# Nanobody design against a DUF4258 domain-containing protein

Target, a DUF4258 domain-containing protein from a Campylobacterota bacterium: MIKFTRHSLERMNNRGISKEMIMLTIQYGENIKDKIILNCKIIKNILTKVNVEMKSKLLKLLDKGGITVVMADDASIITVYNCNR

Starting nanobody, numbered sequentially along the chain: QVQLVESGGGLVQPGGSLRLSCAASGFTISTYYMGWFRQDPGKEREFVAALNVILGITAYADSVKGRFTISRDNAKNTLYLQMNNPKPEDTAVYYCARRRSGVYMAGLGSADYWGQGTQVTVSS

Backbone model:
Amino acid sequence: MIKFTRHSLERMNNRGISKEMIMLTIQYGENIKDKIILNCKIIKNILTKVNVEMKSKLLKLLDKGGITVVMADDASIITVYNCNR
Amino acid sequence: QVQLVESGGGLVQPGGSLRLSCAASGFTISTYYMGWFRQDPGKEREFVAALNVILGITAYADSVKGRFTISRDNAKNTLYLQMNNPKPEDTAVYYCARRRSGVYMAGLGSADYWGQGTQVTVSS
Repeated sequence: MIKFTRHSLERMNNRGISKEMIMLTIQYGENIKDKIILNCKIIKNILTKVNVEMKSKLLKLLDKGGITVVMADDASIITVYNCNR
Repeated sequence: QVQLVESGGGLVQPGGSLRLSCAASGFTISTYYMGWFRQDPGKEREFVAALNVILGITAYADSVKGRFTISRDNAKNTLYLQMNNPKPEDTAVYYCARRRSGVYMAGLGSADYWGQGTQVTVSS
């Protein structure tokens, strides 16, 4: 079960980032130290490798520019932000 | 320093069972993607199973689905592979790996750290 800090919940709300988007990011992203990154490049690379239902969800995330999730050592979500720029 | 140490390999009869263990040190598996791979001499390393430890999501190679189960014990920082109903074609050196990517759908992914391997031999 994924745990969210008060700060991460506040940032999710302020940025319009849903728990589903975080789940997709953790499921398909790339781990670099304390971050899991699901940017537009990564999303595009996996679109041909997933089923139709998952492709639709990832395309919506691609439209939002991707997400980075920052985690603590206990796997709690510290913060989230959009990757796009 | 990141280390992965496999154990539990050995000789098993077809239809039996064997459990492989992978003790991790230098990092906490609870925030990583982990996997098992295997290799016959002179052949390329083959994907066996993957675990997104964060979400508990698993993926398996078609050849082992329904027979092998990947799991973990976060408190012991250890990954497992339960091998049920092994077949002679499952004979290989089995490697524990830490993976960079959560992409499991085609068995694709890259590992950045590997164990030294443990031999599993399924007698005919």

Every structure and binding effect described here is computed, not measured.

Variant 1. T31N+N52Q is evaluated against the starting nanobody, the first reference, and the predicted effect on binding is very unfavorable. In the reference, T31 in CDR1 rests against target D73 and A75, and N52 in CDR2 hydrogen-bonds to the backbone of target I26. The longer glutamine may misplace that bond, but the variant has no reliable pose to show which replacement matters.

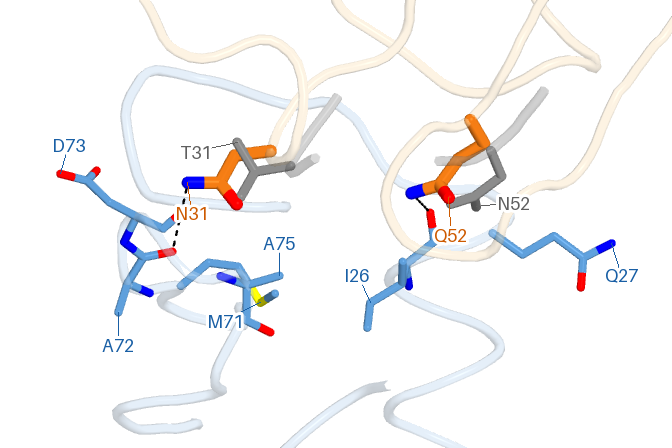
T31N+N52Q near target I26, D73 and A75, with old side chains gray, new ones orange and target residues blue. Each close-up shows one of several predicted models, with close polar atoms joined by dashes; a bond that most other predictions lack is treated as absent in the text.

Variant 2. Bearing L55G+G56S in CDR2, the binder is predicted to bind less strongly. L55 lies against target I2, M23, I26 and Q27, while G56 makes no lasting contact. The new pose is uncertain, but glycine probably leaves this largely hydrophobic patch uncovered.

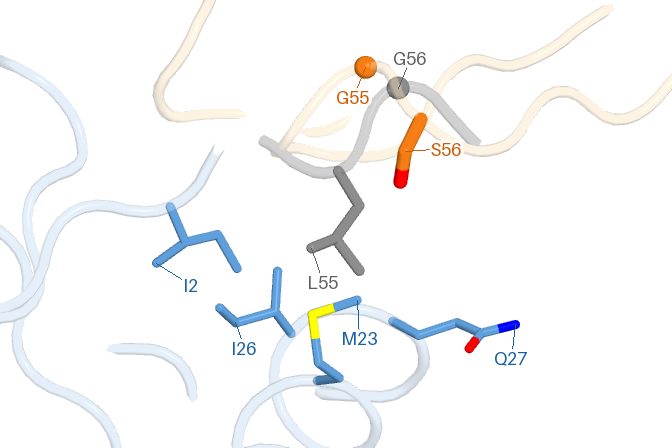
L55G+G56S laid onto the reference pose, with target I2, M23, I26 and Q27.

Variant 3. The L55F+R100T variant is set against the reference, and its predicted binding is far inferior. Phenylalanine may fit the leucine's patch poorly, and threonine cannot reproduce the salt bridge from R100 in CDR3 to target E30. With no dependable pose, either could be responsible.

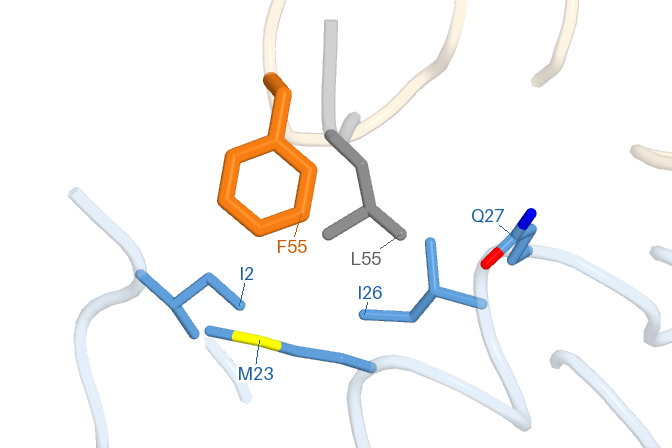
L55F with target I2, M23, I26 and Q27.

Variant 4. If Y33F+I54N is made, binding is predicted to be much poorer. Y33 in CDR1 hydrogen-bonds to the backbone of target I26 and G29, and phenylalanine lacks its hydroxyl. Asparagine puts a polar group where I54 in CDR2 meets the hydrophobic target residues I26 and M71. Both are plausible costs, though the variant cannot be placed with confidence.

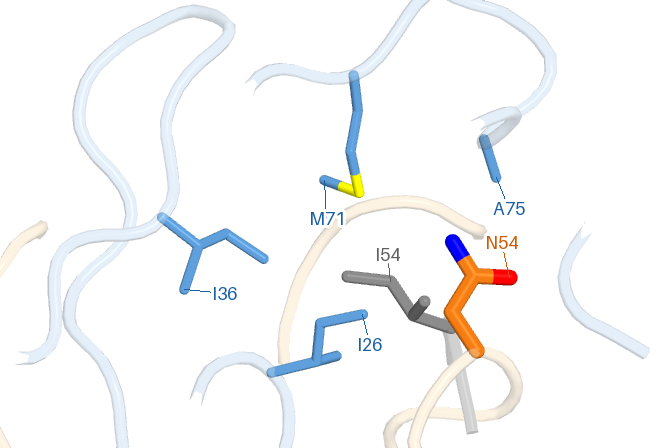
I54N laid onto the reference pose, with target I26, I36, M71 and A75.

Variant 5. With N52M+G102I, the modelled binder holds the target far more loosely. Methionine has no amide to bond with the backbone of target I26. In CDR3, a branched isoleucine may disturb the backbone hydrogen bond between G102 and target G29. No trustworthy pose is available to check either idea.

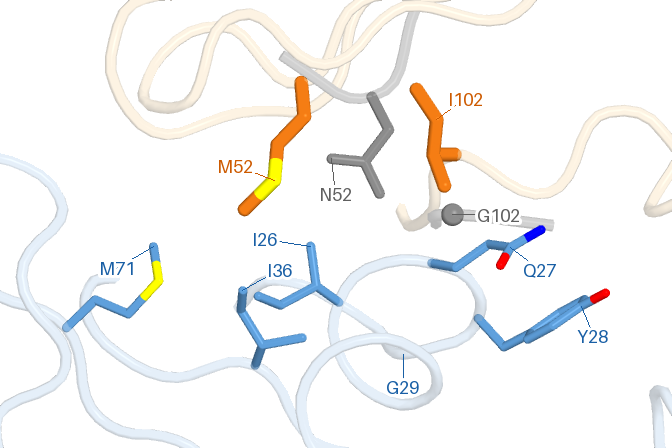
N52M+G102I with target I26, Q27, Y28 and G29.

Variant 6. The sequence containing S30D+Y33L is predicted to bind much less tightly. S30 in CDR1 hydrogen-bonds to the backbone of target D73, so aspartate would bring two negative charges together. Leucine cannot make the hydrogen bonds of Y33. The pose is unresolved, and both explanations remain inferences.

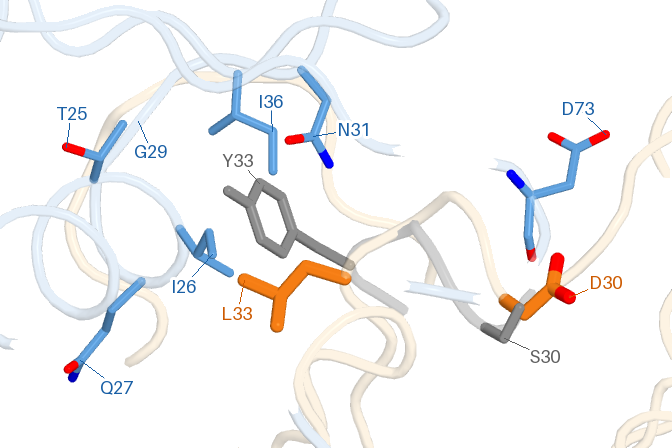
S30D+Y33L with target I26, G29, N31 and D73.

Variant 7. I29L+M105Q is evaluated, and the predicted effect on binding is favorable. Position 29 in CDR1 has no stable target contact before or after. M105 in CDR3 only grazes target K49, and glutamine makes no lasting contact, so the contacts do not explain the gain. This variant becomes the reference.

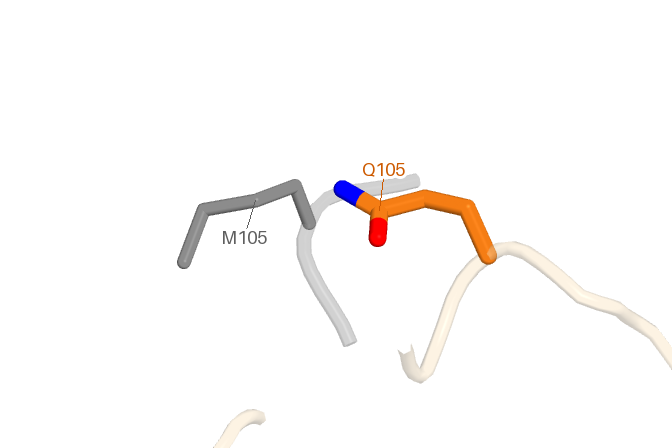
M105Q, with the old binder laid onto the new pose and no target residue close enough to draw.

Variant 8. Bearing V53G+G102P, the binder is predicted to bind more strongly. Position 53 in CDR2 has no steady contact in either form. Proline trades the backbone hydrogen bond of G102 for packing against target Y28 and G29, at the end of a helix, and may also stiffen CDR3. Binder Y32 gains packing and a hydrogen bond at target K33, and binder Y33 gains contact with G29. Binder S30 loses its bond to target D73, and V103 its contact with target Y28. The two replacements cannot be credited separately, and both enter the reference.

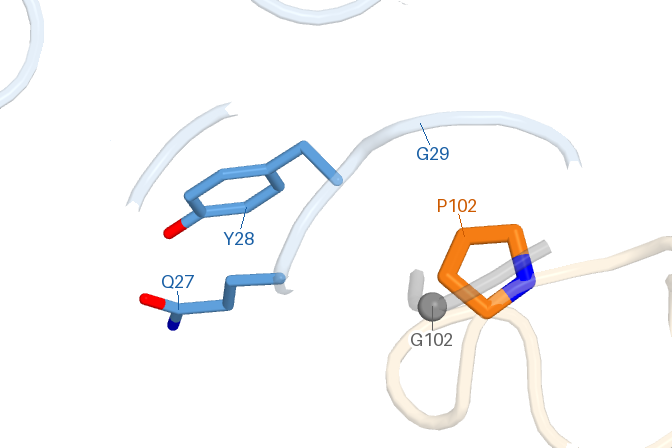
G102P with target Q27, Y28 and G29.

Variant 9. The N52L+P102G variant is compared with the new reference, and its predicted binding is far inferior. Leucine cannot supply the hydrogen bond from N52 to target I26, and glycine removes the ring lying on target Y28 and G29. There is no reliable pose, but earlier references accommodate G102, which makes N52L the likelier cause.

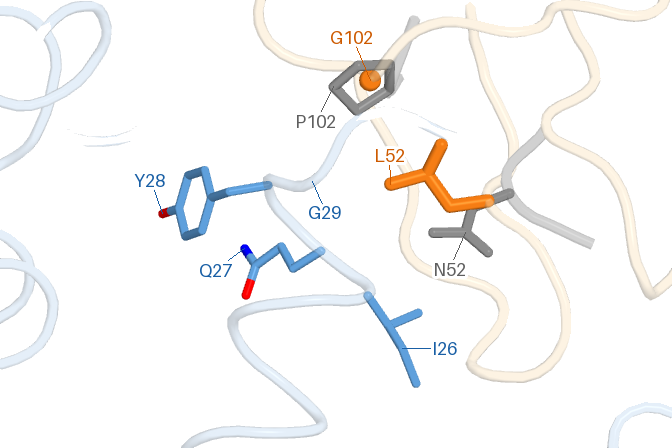
N52L+P102G with target I26, Q27, Y28 and G29.

Variant 10. If Y32N+L55R is made, binding is expected to be much poorer. Y32 in CDR1 touches target N31 and K33 and bonds to the latter's backbone, which a short asparagine may not reach. Arginine brings a charge to the leucine's patch on target M23, I26 and Q27. The uncertain pose leaves the cause open.

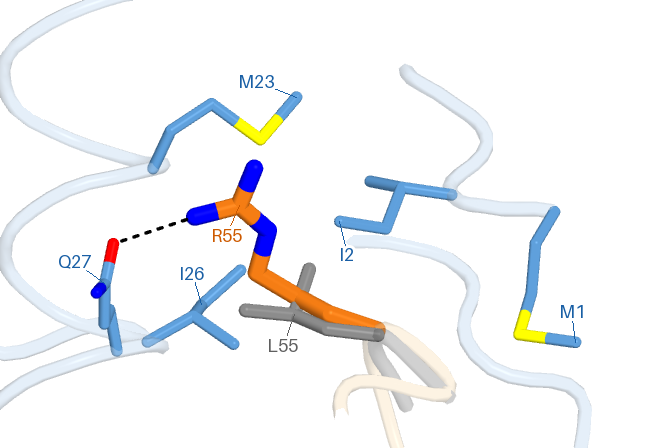
L55R with target I2, M23, I26 and Q27.

Variant 11. With R99H+Y104L in CDR3, the modelled binder holds the target far more loosely. R99 only brushes target N31, whereas Y104 lies against target Y28 and I46. Leucine may cover that surface less well than an aromatic ring, but no dependable pose emerges, and the histidine could matter as much.

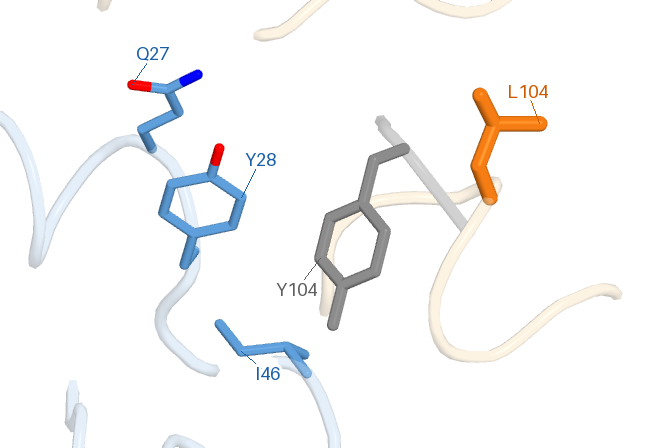
Y104L with target Q27, Y28 and I46.

Variant 12. The sequence containing T31I+Y32K is predicted to bind about as tightly as the reference. Isoleucine adds target D73 to the threonine's contact with target A75. Lysine keeps the hydrogen bond to the backbone of target K33 but gives up the tyrosine's packing. Binder Y33 gains contact with target E30 as R100 loses it. Neither replacement is carried forward from this variant.

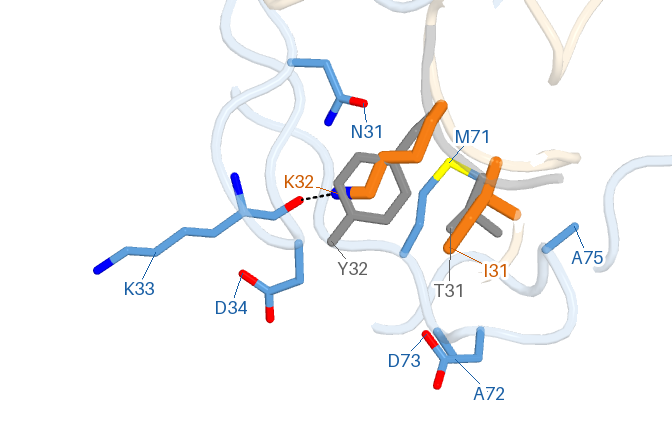
T31I+Y32K with target N31, K33, D34, D73 and A75.

Variant 13. R99L is evaluated alone, and the predicted effect on binding is very unfavorable. Leucine, like arginine, only skims target N31, so direct contacts do not explain the drop. Elsewhere, binder T28, Y32 and Y33 lose packing on target D73, K33 and G29, respectively. R99 may therefore support the loops' arrangement, which would also fit variant 11.

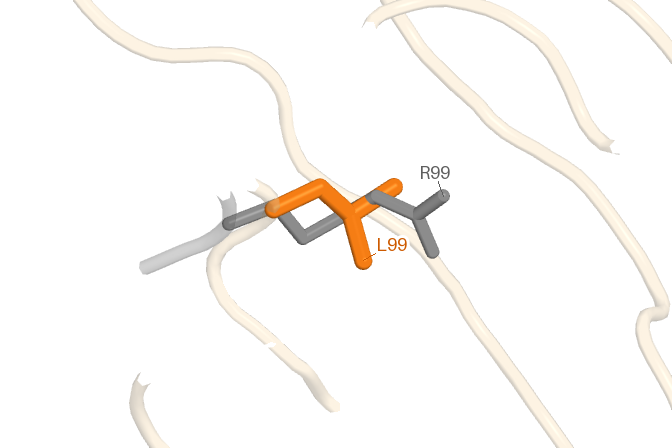
R99L, with no target residue close enough to draw.

Variant 14. Bearing Y32K alone, the binder is predicted to bind more strongly. Lysine again keeps the bond to the backbone of target K33 without the tyrosine's packing, and its charge may suit nearby target D34. Binder T28 gains a hydrogen bond to the backbone of target D73 and T31 reaches target M71, while R100 loses contact with target E30. By comparison, T31I appears to cancel this benefit in variant 12. Y32K joins the reference.

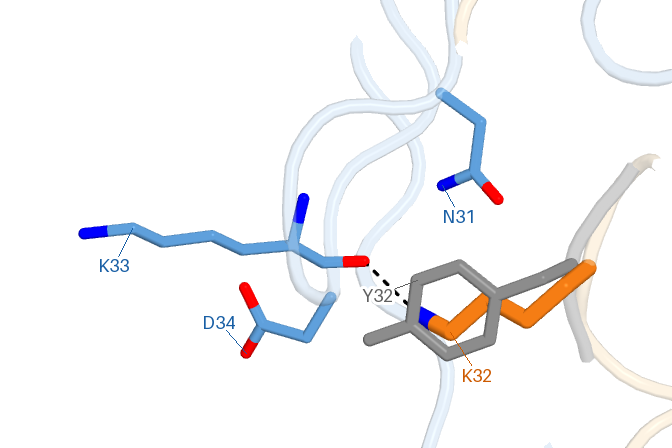
Y32K with target N31, K33 and D34.

Variant 15. The Y33M variant is set against the reference, and its predicted binding is inferior. Methionine retains contact with target N31 but loses the tyrosine's hydrogen bonds to target I26 and G29 and its packing on G29 and E30. Binder P102 picks up E30, while T28 loses its bond to target D73. Together with variants 4 and 6, this suggests that the site favors a ring carrying a hydroxyl.

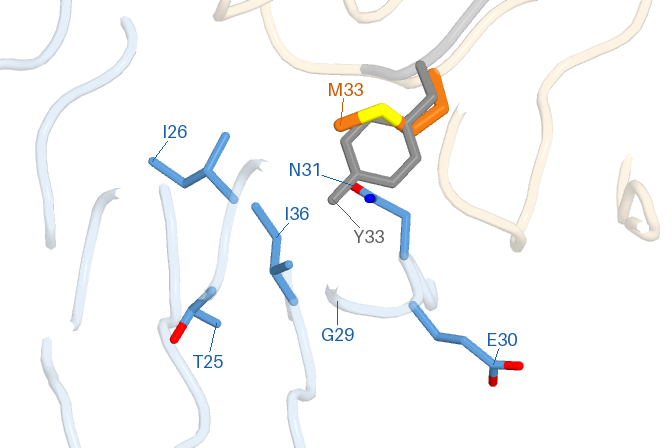
Y33M with target I26, G29, E30 and N31.

Variant 16. If T28A is made in CDR1, predicted binding is comparable. Alanine loses the hydrogen bond to the backbone of target D73 and keeps only a glancing contact, and binder T31 no longer packs against target M71. These contacts seem to contribute little. The reference keeps T28.

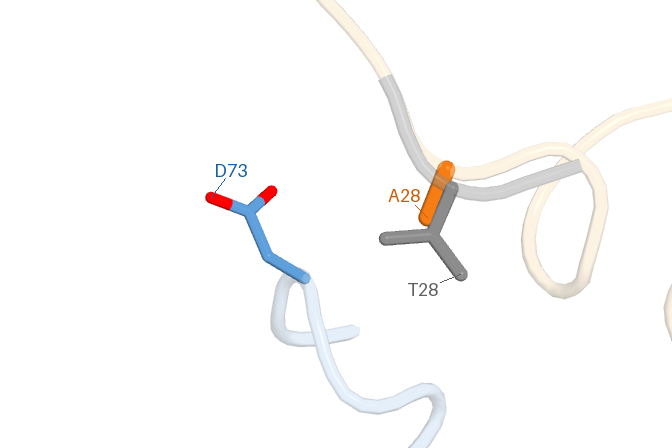
T28A with target D73.

Variant 17. With S30A+R99Y, the modelled binder holds the target far more loosely. Position 30 just grazes target A75 in both forms, and tyrosine loses the faint contact of R99 with target N31. Binder L55 gains target I2, while T28 and T31 lose the same contacts that prove dispensable in variant 16. The contacts thus explain little, though variant 13 makes the loss of R99 the likelier cause.

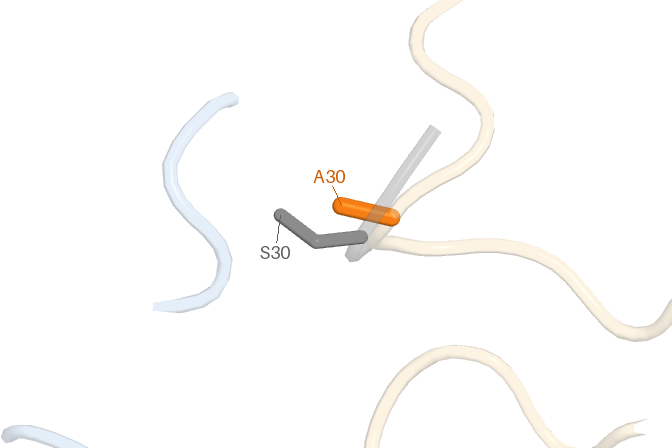
S30A, with no target residue close enough to draw.

The best design is variant 14, which carries I29L+Y32K+V53G+G102P+M105Q. It has a confidently modelled interface and is predicted to bind far better than the starting nanobody.

Final sequence: QVQLVESGGGLVQPGGSLRLSCAASGFTLSTKYMGWFRQDPGKEREFVAALNGILGITAYADSVKGRFTISRDNAKNTLYLQMNNPKPEDTAVYYCARRRSPVYQAGLGSADYWGQGTQVTVSS

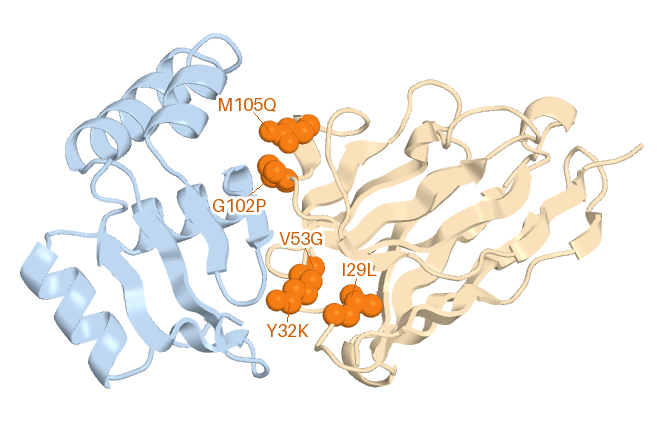
The final complex, with the target pale blue, the binder pale orange and side chains that differ from the start as orange spheres.

The predictions favor a binder that hydrogen-bonds to the target's exposed backbone from I26 to K33. Binder Y33 bonds to target I26 and G29, N52 to target I26, and K32 to target K33, while the backbone of R100 pairs with that of target N31. Tyrosine at 33 and lysine at 32 are supported by single replacements. The case for asparagine at 52 rests on paired ones.

Around these bonds, the models favor nonpolar packing: binder I54 on target I2, I26 and M71, L55 on I26 and Q27, I57 on Q27, P102 on Y28 and G29, and Y104 on Y28 and I46. Binder T31 covers target M71, D73 and A75, where isoleucine appears less suitable. Arginine is favored at binder position 99 despite its scant contact, whereas position 28 tolerates alanine.

The predictions argue most clearly against replacing R99 or removing the hydroxyl-bearing ring of Y33. Less certainly, they discourage longer or nonpolar side chains at 52, a polar one at 54, and glycine, phenylalanine or arginine at 55.